Target, a DUF3775 domain-containing protein from Sphingomonadales: MDRRSILASLLAFDRPLPELNDALDGLEWSDEPVETLRRTHIAAVVRRFAAATLTAGEVEAWASLVESREDLGFEPRHEEAIADALFDLGNPDLQGALHEIVDDLLEALEG

Starting nanobody, numbered sequentially rather than by an antibody scheme: DVQLVESGGGLVNPGGSLRLSCAASGRTDEIRATGWFRQAPGKEREFVVAITRGGGINDAVSLEGRFTISRDNAKNTVYLQINSLRPEDTAVYYCASGTTFRFSRVGEEGVYDYWGQGTLVTVSS

Computed backbone of the complex, before any changes:
């Protein structure tokens, strides 16, 4: 898979994290933003957590992985909302509280 | 604009309890989080606990659960219940409100847009 396809799959979180990590490990380093992380990508992950189809640990690992990428751009004019949401989701100290803030997160991302 | 007024401070014996109030007025529909901070004499102001609009609670681990936050939406008031009071809890207690959602960062003063004037709690030694 090429870089754009791997990053699109990462943002959609449509494959298990081990498969995404393996694909990403095969890429040369780049800081050129070739895909854009959008509020809808994060909101979808939050909704899957709320529906119990993702665990808090999977959400944390996904958020940390996405945040680590230098070849992703952020949706224009929503950079702060996206950065704040990734920081919350990727914080291991807050995994136990994640179910308490689902509505707050979705309001901040979609409002 | 949001205005915050703390009340309920006073002199209390060690082991006692106290409930502080933070009454909000103005554009309270914009509040995303309300937090309590305290400043002991000669020390920097420190985070105590915060509650989000959705009811998420983030508290300072070092306070051992003696501080409980709650909210009465009908009165636009947030409460801080302080139990098992100790002399080191002597401080001015401030409430603060923020208009953006930043759950992991509610312990940082910079995320709060509005501050009350504070209410003094004195625990006798």
């Amino acid at each position: 898979m090429d870089r754009r396809s791997i990053l699109a799959s990462l943002l959609a979180f449509d494959r298990p994290l081990p498969e995404l990590n393996d694909a990403l490990d095969g890429l040369e380093w780049s800081d050129e933003p070739v895909e854009t992380l959008r509020r809808t990508h994060i909101a979808a992950v939050v909704r899957r957590f709320a529906a119990a189809t993702l665990t808090a640990g999977e959400v944390e690992a996904w958020a940390s992985l996405v945040e680590s990428r230098e070849d992703l751009g952020f949706e224009p004019r929503h950079e702060e909302a996206i950065a704040d949401a990734l920081f919350d989701l990727g914080n291991p100290d807050l995994q136990g509280a994640l179910h308490e803030i689902v509505d707050d997160l979705l309001e901040a991302l979609e409002g | 604009d949001v205005q915050l007024v703390e009340s309920g401070g006073g002199l209390v014996n060690p082991g006692g309890s106290l409930r502080l109030s933070c009454a909000a007025s103005g554009r309270t529909d914009e509040i995303r989080a309300t937090g309590w901070f305290r400043q002991a004499p000669g020390k920097e102001r420190e985070f105590v606990v915060a509650i989000t609009r959705g009811g998420g609670i983030n508290d300072a681990v070092s306070l051992e659960g003696r501080f409980t936050i709650s909210r009465d939406n009908a009165k636009n008031t947030v409460y801080l219940q302080i139990n098992s009071l100790r002399p080191e809890d002597t401080a001015v207690y401030y409430c603060a409100s923020g208009t953006t959602f930043r759950f992991s960062r509610v312990g940082e003063e910079g995320v709060y847009d509005y501050w009350g004037q504070g209410t003094l709690v004195t625990v006798s030694s």

All structures and binding effects described here were computed, not measured in a laboratory.

## Variant 1: binder positions 57 and 103

Changing isoleucine 57 to leucine and phenylalanine 103 to leucine greatly weakened the predicted interaction relative to the reference, initially the starting nanobody. Ile57 in CDR2 had only grazed target Glu100, whereas Phe103 in CDR3 had packed against target Leu94, Ala97 and Ile101 and hydrogen-bonded through its backbone to Asp88. The variant could not be placed reliably, and the two edits could not be separated.

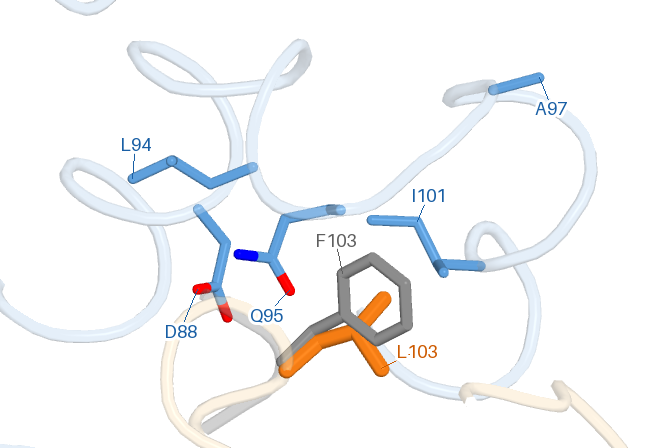
Phenylalanine 103 to leucine near target Asp88, Leu94, Ala97 and Ile101, with the old side chain gray, the new one orange and target residues blue. The close-ups each come from a single predicted structure, whose polar contacts are dashed; the description keeps to bonds found in a majority of the models.

## Variant 2: binder positions 57 and 103

With isoleucine 57 to leucine and phenylalanine 103 to proline, the variant lost heavily on predicted affinity. No dependable binding mode emerged. Proline lacks both an aromatic ring and a backbone NH, so it may have disturbed the hydrophobic packing and the bond to target Asp88.

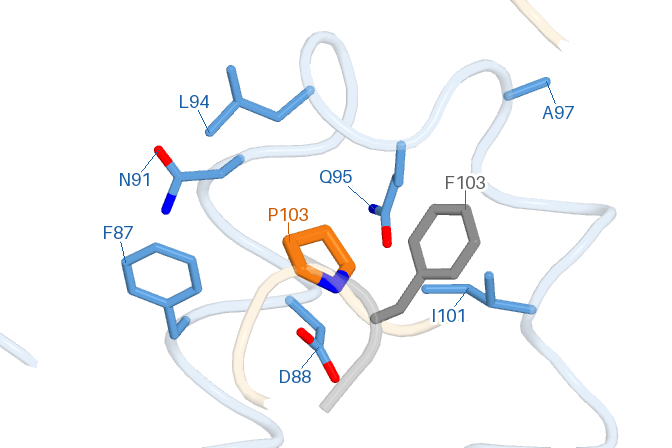
Phenylalanine 103 to proline near target Asp88, Leu94 and Ile101.

## Variant 3: binder positions 54 and 105

The predicted effect of glycine 54 to threonine with arginine 105 to lysine was much weaker binding. The backbone of Gly54 in CDR2 had hydrogen-bonded to target Asp104, and Arg105 in CDR3 had rested against target Phe87. Lysine keeps the charge but lacks the flat guanidinium group that suits aromatic neighbors. With the variant's placement uncertain, the cause remained open.

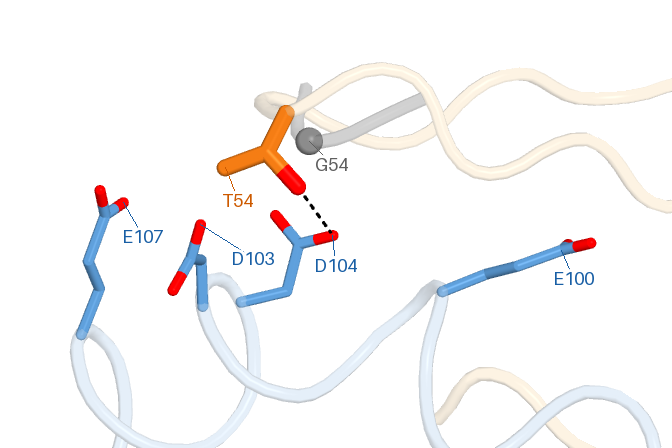
Glycine 54 to threonine near target Asp103, Asp104 and Glu107.

## Variant 4: binder positions 32 and 54

Per the model, arginine 32 to histidine with glycine 54 to leucine probably impaired recognition severely. Arg32 in CDR1 had packed against target Glu107 and formed a salt bridge that a shorter, mostly neutral histidine would struggle to keep. No credible complex was obtained to distinguish this from the effect of Leu54.

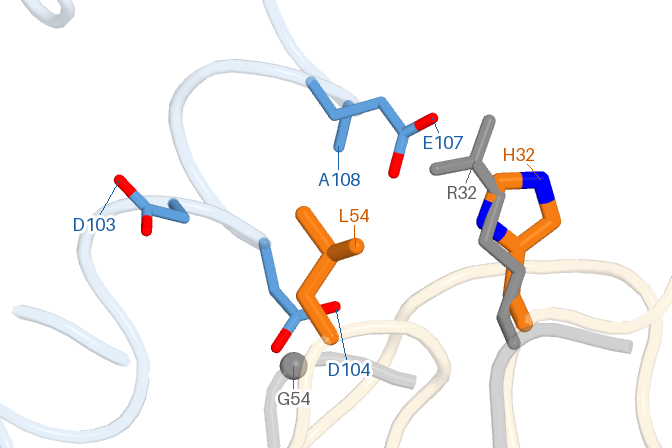
Arginine 32 to histidine and glycine 54 to leucine near target Asp104 and Glu107.

## Variant 5: binder positions 56 and 98

The variant with glycine 56 to alanine and glycine 98 to alanine gained predicted binding strength and became the reference. In CDR2, Ala56 packed against target Glu100, which glycine had only brushed. Position 98 in CDR3 had no steady target contact either way, although alanine may have stiffened the loop. Binder Arg32, Phe103 and Ser104 lost packing against target Glu107, Ala97 and Asp88, respectively, so the contacts did not clearly explain the gain.

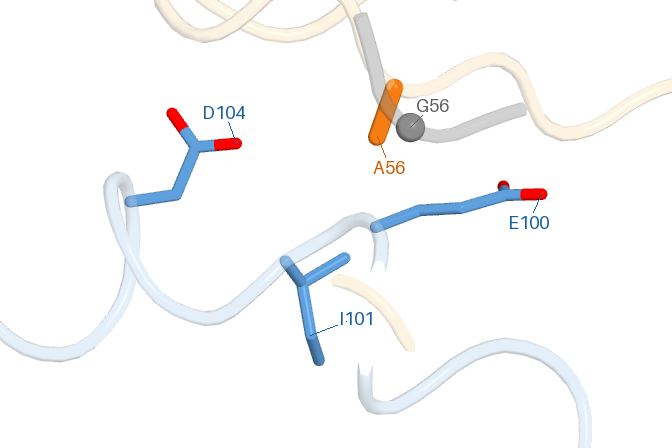
Glycine 56 to alanine near target Glu100, Ile101 and Asp104.

## Variant 6: binder positions 101 and 104

Phenylalanine 101 to aspartate with serine 104 to methionine fell far below the reference on predicted affinity. In CDR3, Phe101 had packed against target Ile101, Asp104 and Leu105, while Ser104 had touched target Phe87 and hydrogen-bonded to Asp88 and Asn91. The variant had no trustworthy placement. Plausibly, aspartate was ill-suited to a hydrophobic patch bordered by acids, and methionine could not replace the serine hydroxyl.

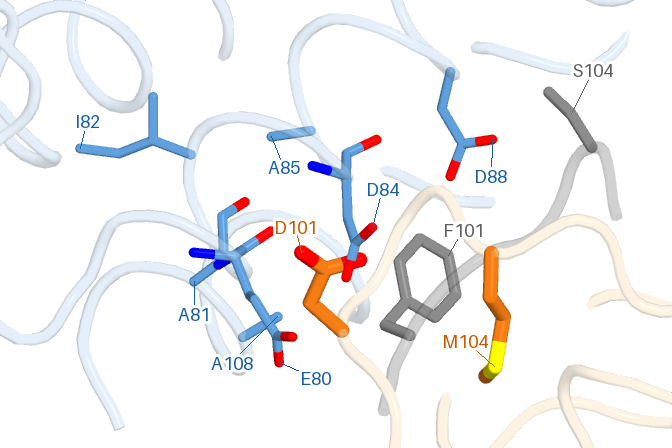
Phenylalanine 101 to aspartate and serine 104 to methionine, overlaid on the earlier design's pose near target Glu80, Asp84 and Asp88.

## Variant 7: binder position 102

The expected effect of arginine 102 to tyrosine was much weaker binding. This CDR3 residue still packed against target Asp84 but lost its salt bridge to it, and renewed packing of binder Arg32 on target Glu107 did not compensate. The single edit suggested that positive charge mattered here.

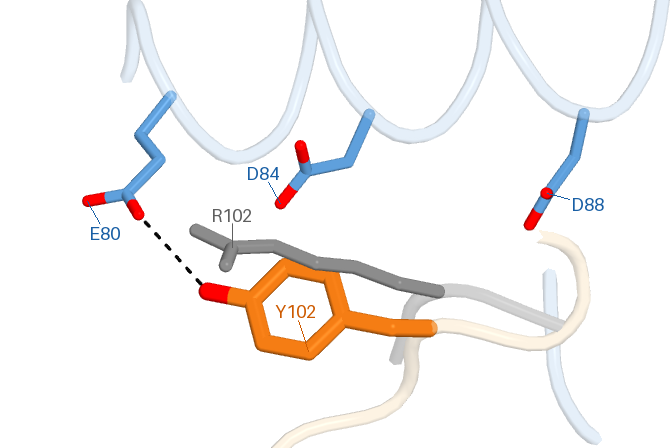
Arginine 102 to tyrosine near target Glu80, Asp84 and Asp88.

## Variant 8: binder position 103

Phenylalanine 103 to histidine was predicted to impair recognition severely. The model could no longer position the nanobody with confidence. A smaller, more polar ring was probably a poor partner for target Leu94 and Ile101, against which phenylalanine had packed.

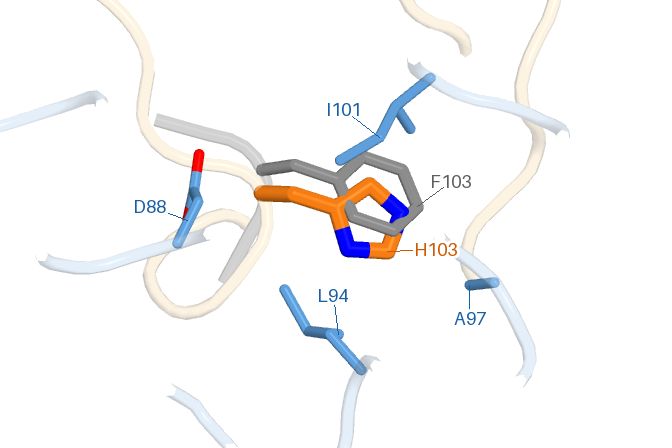
Phenylalanine 103 to histidine, overlaid on the earlier design's pose near target Asp88, Leu94 and Ile101.

## Variant 9: binder positions 53 and 103

With arginine 53 to leucine and phenylalanine 103 to leucine, the modelled interaction lost much of its strength. Arg53 in CDR2 had packed against target Glu107 and formed a salt bridge with it. The edits removed both that charge and the ring at 103, and either could have accounted for the lack of a reliable complex.

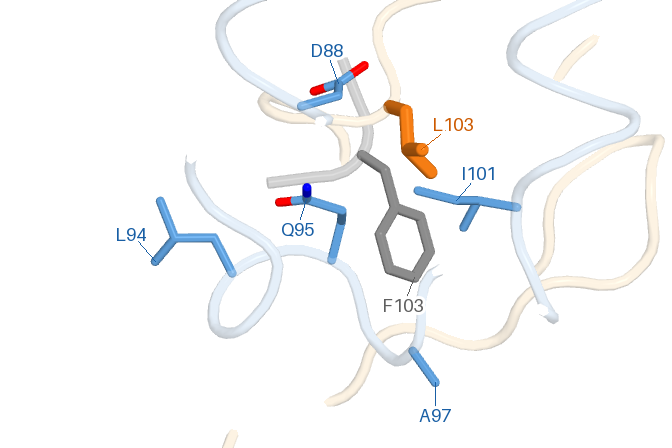
Phenylalanine 103 to leucine near target Asp88, Leu94 and Ile101.

## Variant 10: binder position 103

The phenylalanine 103 to isoleucine variant lost by a wide margin on predicted affinity. Its binding mode was unresolved. Since isoleucine is also hydrophobic, the patch at target Leu94 and Ile101 seemed to require phenylalanine's flat shape and reach as well.

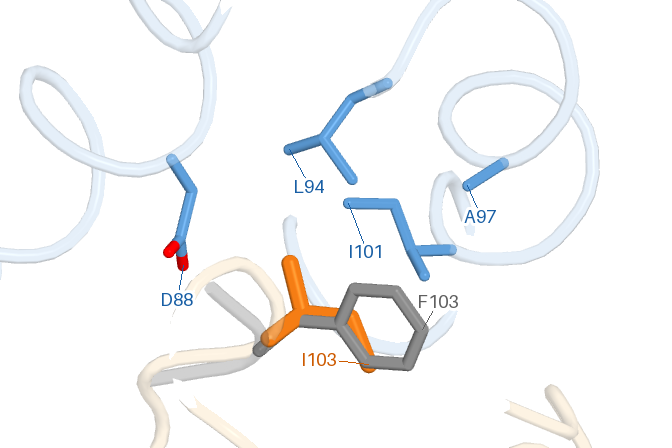
Phenylalanine 103 to isoleucine near target Leu94, Ala97 and Ile101.

## Variant 11: binder positions 54 and 101

The predicted effect of glycine 54 to asparagine with phenylalanine 101 to tryptophan was far weaker binding. Asn54 kept the backbone bond to target Asp104, packed against Asp103 and Asp104, and added hydrogen bonds to Asp104 and Glu107. Trp101 touched the same target residues as phenylalanine. Binder Thr52 and Phe103 gained packing on target Asp104 and Ala97, while binder Ala56 and Arg105 lost theirs on target Glu100 and Phe87. These shifts did not explain so large a decline.

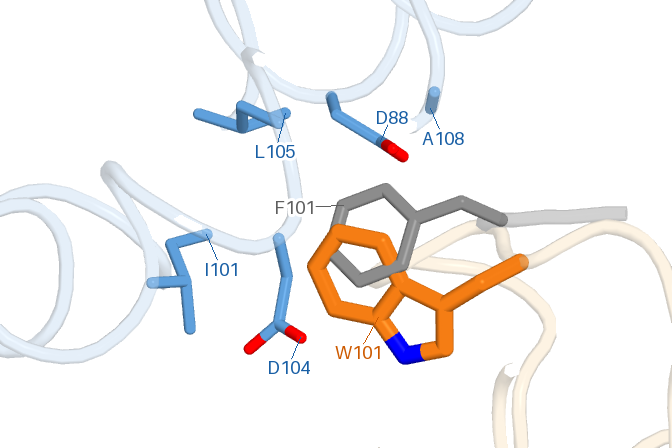
Phenylalanine 101 to tryptophan near target Ile101, Asp104 and Leu105.

## Variant 12: binder positions 32 and 104

Per the model, arginine 32 to methionine with serine 104 to phenylalanine probably impaired recognition. Met32 gave up the salt bridge to target Glu107 and only skimmed Asp104. Phe104 spread over target Phe87, Asp88, Asn91, Asp93 and Leu94 and kept the backbone bond to Asp88, but lost serine's side-chain hydrogen bonds. Broader packing apparently did not repay the combined polar losses.

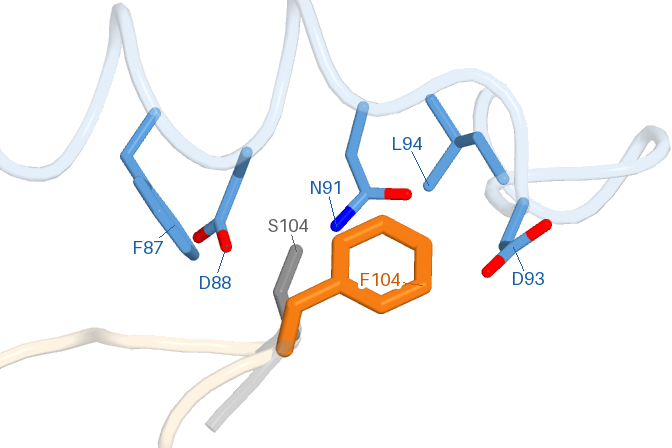
Serine 104 to phenylalanine near target Phe87, Asp88, Asn91 and Leu94.

## Variant 13: binder position 106

Valine 106 to leucine strengthened the predicted interaction, and this variant became the reference, retaining Ala56 and Ala98. Neither residue at this CDR3 position made steady contact with the target. The contacts offered no explanation, though leucine may have supported the loop's conformation.

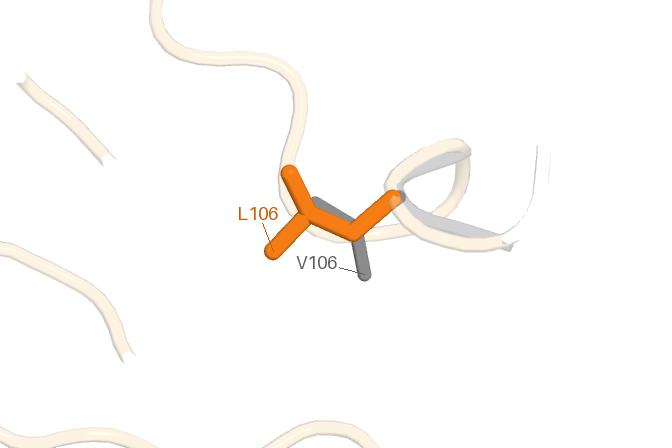
Valine 106 to leucine, with no target residue close enough to be drawn.

## Variant 14: binder positions 32 and 52

Arginine 32 to tryptophan with threonine 52 to arginine fell well short of the reference on predicted affinity. Arg32 had by now only slight contact with target Glu107 and Ala108, while Thr52 in CDR2 had hydrogen-bonded to target Asp104. No convincing complex resulted. Either larger side chain may have crowded the interface, despite arginine's complementary charge.

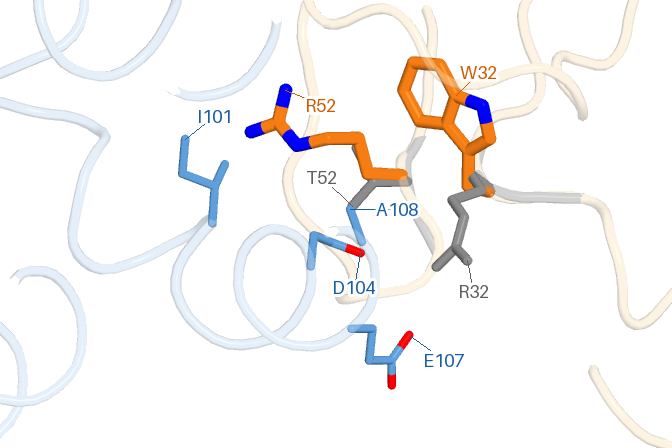
Arginine 32 to tryptophan and threonine 52 to arginine, overlaid on the earlier design's pose near target Asp104 and Glu107.

## Variant 15: binder positions 54 and 56

The expected effect of glycine 54 to asparagine with alanine 56 to glycine was stronger binding, making this the reference. Asn54 again packed against target Asp103 and Asp104 and hydrogen-bonded to Asp104 and Glu107, as suits an amide beside carboxylates. Gly56 gave up the packing on target Glu100, while binder Thr52 and Phe103 gained packing on target Asp104 and Ala97. Neither edit was isolated, but the result cast suspicion on Trp101 in variant 11.

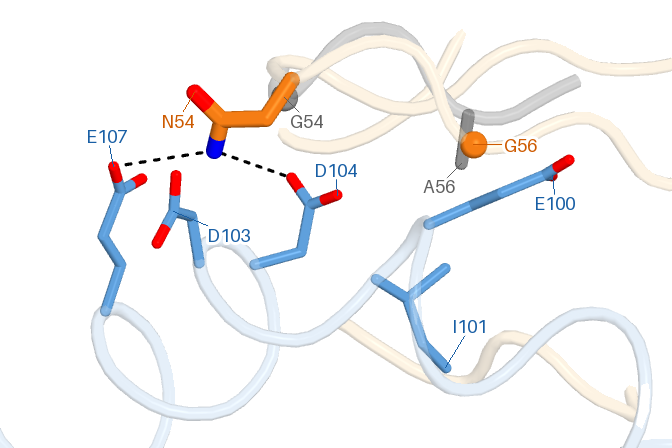
Glycine 54 to asparagine and alanine 56 to glycine near target Glu100, Asp103, Asp104 and Glu107.

## Variant 16: binder positions 103 and 104

Phenylalanine 103 to tryptophan with serine 104 to tyrosine was predicted to impair recognition severely. Trp103 retained phenylalanine's contacts. Tyr104 packed against target Phe87, Asn91 and Asp93 and kept the backbone bond to Asp88, but lost the side-chain bonds to Asp88 and Asn91. That loss, or the added bulk at either position, may have been responsible.

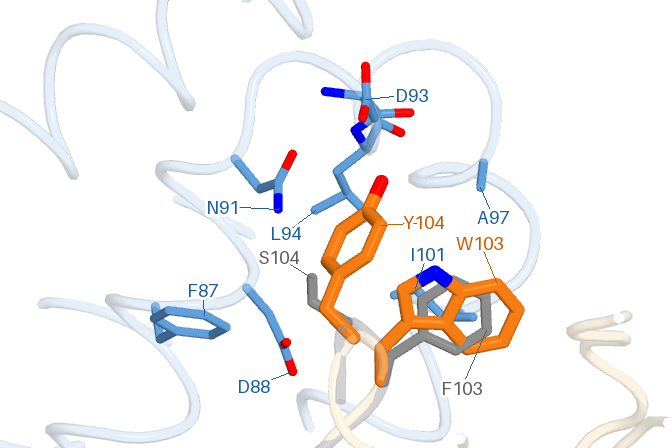
Phenylalanine 103 to tryptophan and serine 104 to tyrosine near target Phe87, Asp88, Asn91 and Leu94.

## Variant 17: binder positions 32 and 103

With arginine 32 to phenylalanine and phenylalanine 103 to valine, the interaction lost much of its computed strength. The nanobody's placement became uncertain. Arg32 had made only marginal contacts, so the likelier cause was valine's short reach toward target Leu94, Ala97 and Ile101.

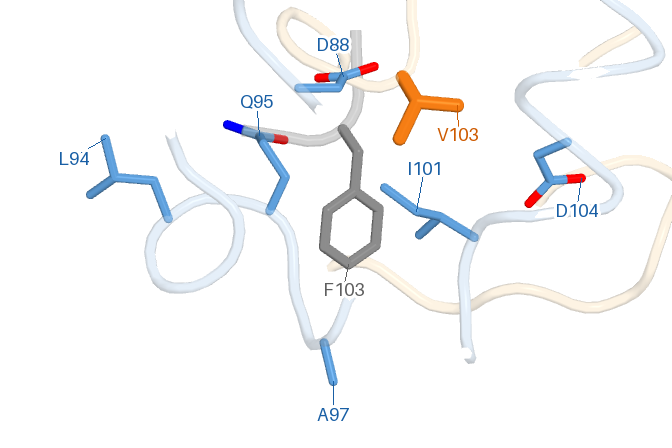
Phenylalanine 103 to valine near target Leu94, Ala97 and Ile101.

## Variant 18: binder position 54

The asparagine 54 to phenylalanine variant roughly tied on predicted affinity, and the reference was kept. Phe54 lost the side-chain hydrogen bonds but retained the backbone bond to target Asp104 and packed against Asp103, Asp104 and Glu107. Binder Arg32 regained its salt bridge to target Glu107, and binder Arg53 added packing there and a backbone bond to target Asp104. These gains may have offset the lost bonds.

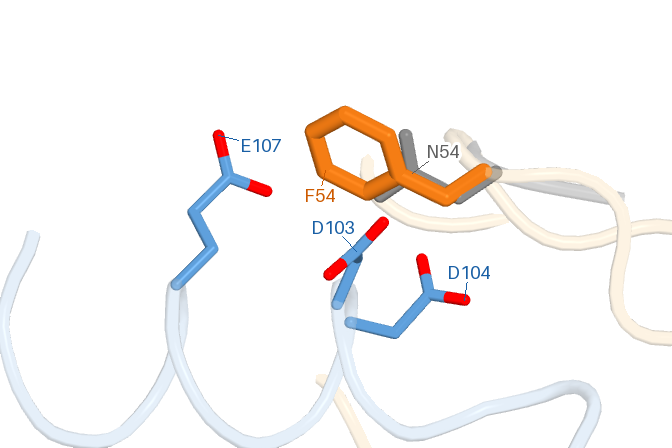
Asparagine 54 to phenylalanine near target Asp103, Asp104 and Glu107.

## Final design and target preferences

Variant 15 was the best overall, with a confidently modelled interface and much stronger predicted binding than the start. It carried glycine 54 to asparagine, glycine 98 to alanine and valine 106 to leucine.

Final sequence: DVQLVESGGGLVNPGGSLRLSCAASGRTDEIRATGWFRQAPGKEREFVVAITRNGGINDAVSLEGRFTISRDNAKNTVYLQINSLRPEDTAVYYCASATTFRFSRLGEEGVYDYWGQGTLVTVSS

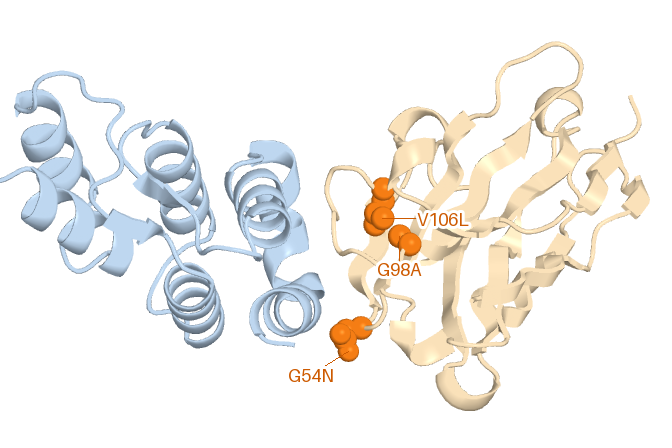
The final complex, with the target pale blue, the binder pale orange and side chains that differ from the start as orange spheres.

The predictions favored a CDR3 with Phe101 against target Ile101, Leu105 and Ala108, and Phe103 against target Leu94, Ala97 and Ile101. Positively charged Arg102 paired with target Glu80 and Asp84, the small Ser104 hydrogen-bonded to target Asp88 and Asn91, and Arg105 lay against target Phe87. In CDR2, Thr52, Arg53 and Asn54 supplied hydrogen bonds and positive charge to target Asp104 and Glu107, although phenylalanine served about equally well at 54. Leu106 helped without steady target contact.

The predictions argued most clearly against replacing binder Phe103 or removing the charge at 102. Aspartate or tryptophan at 101 and bulky residues at 104 also appeared unfavorable, although they were tested only alongside other edits.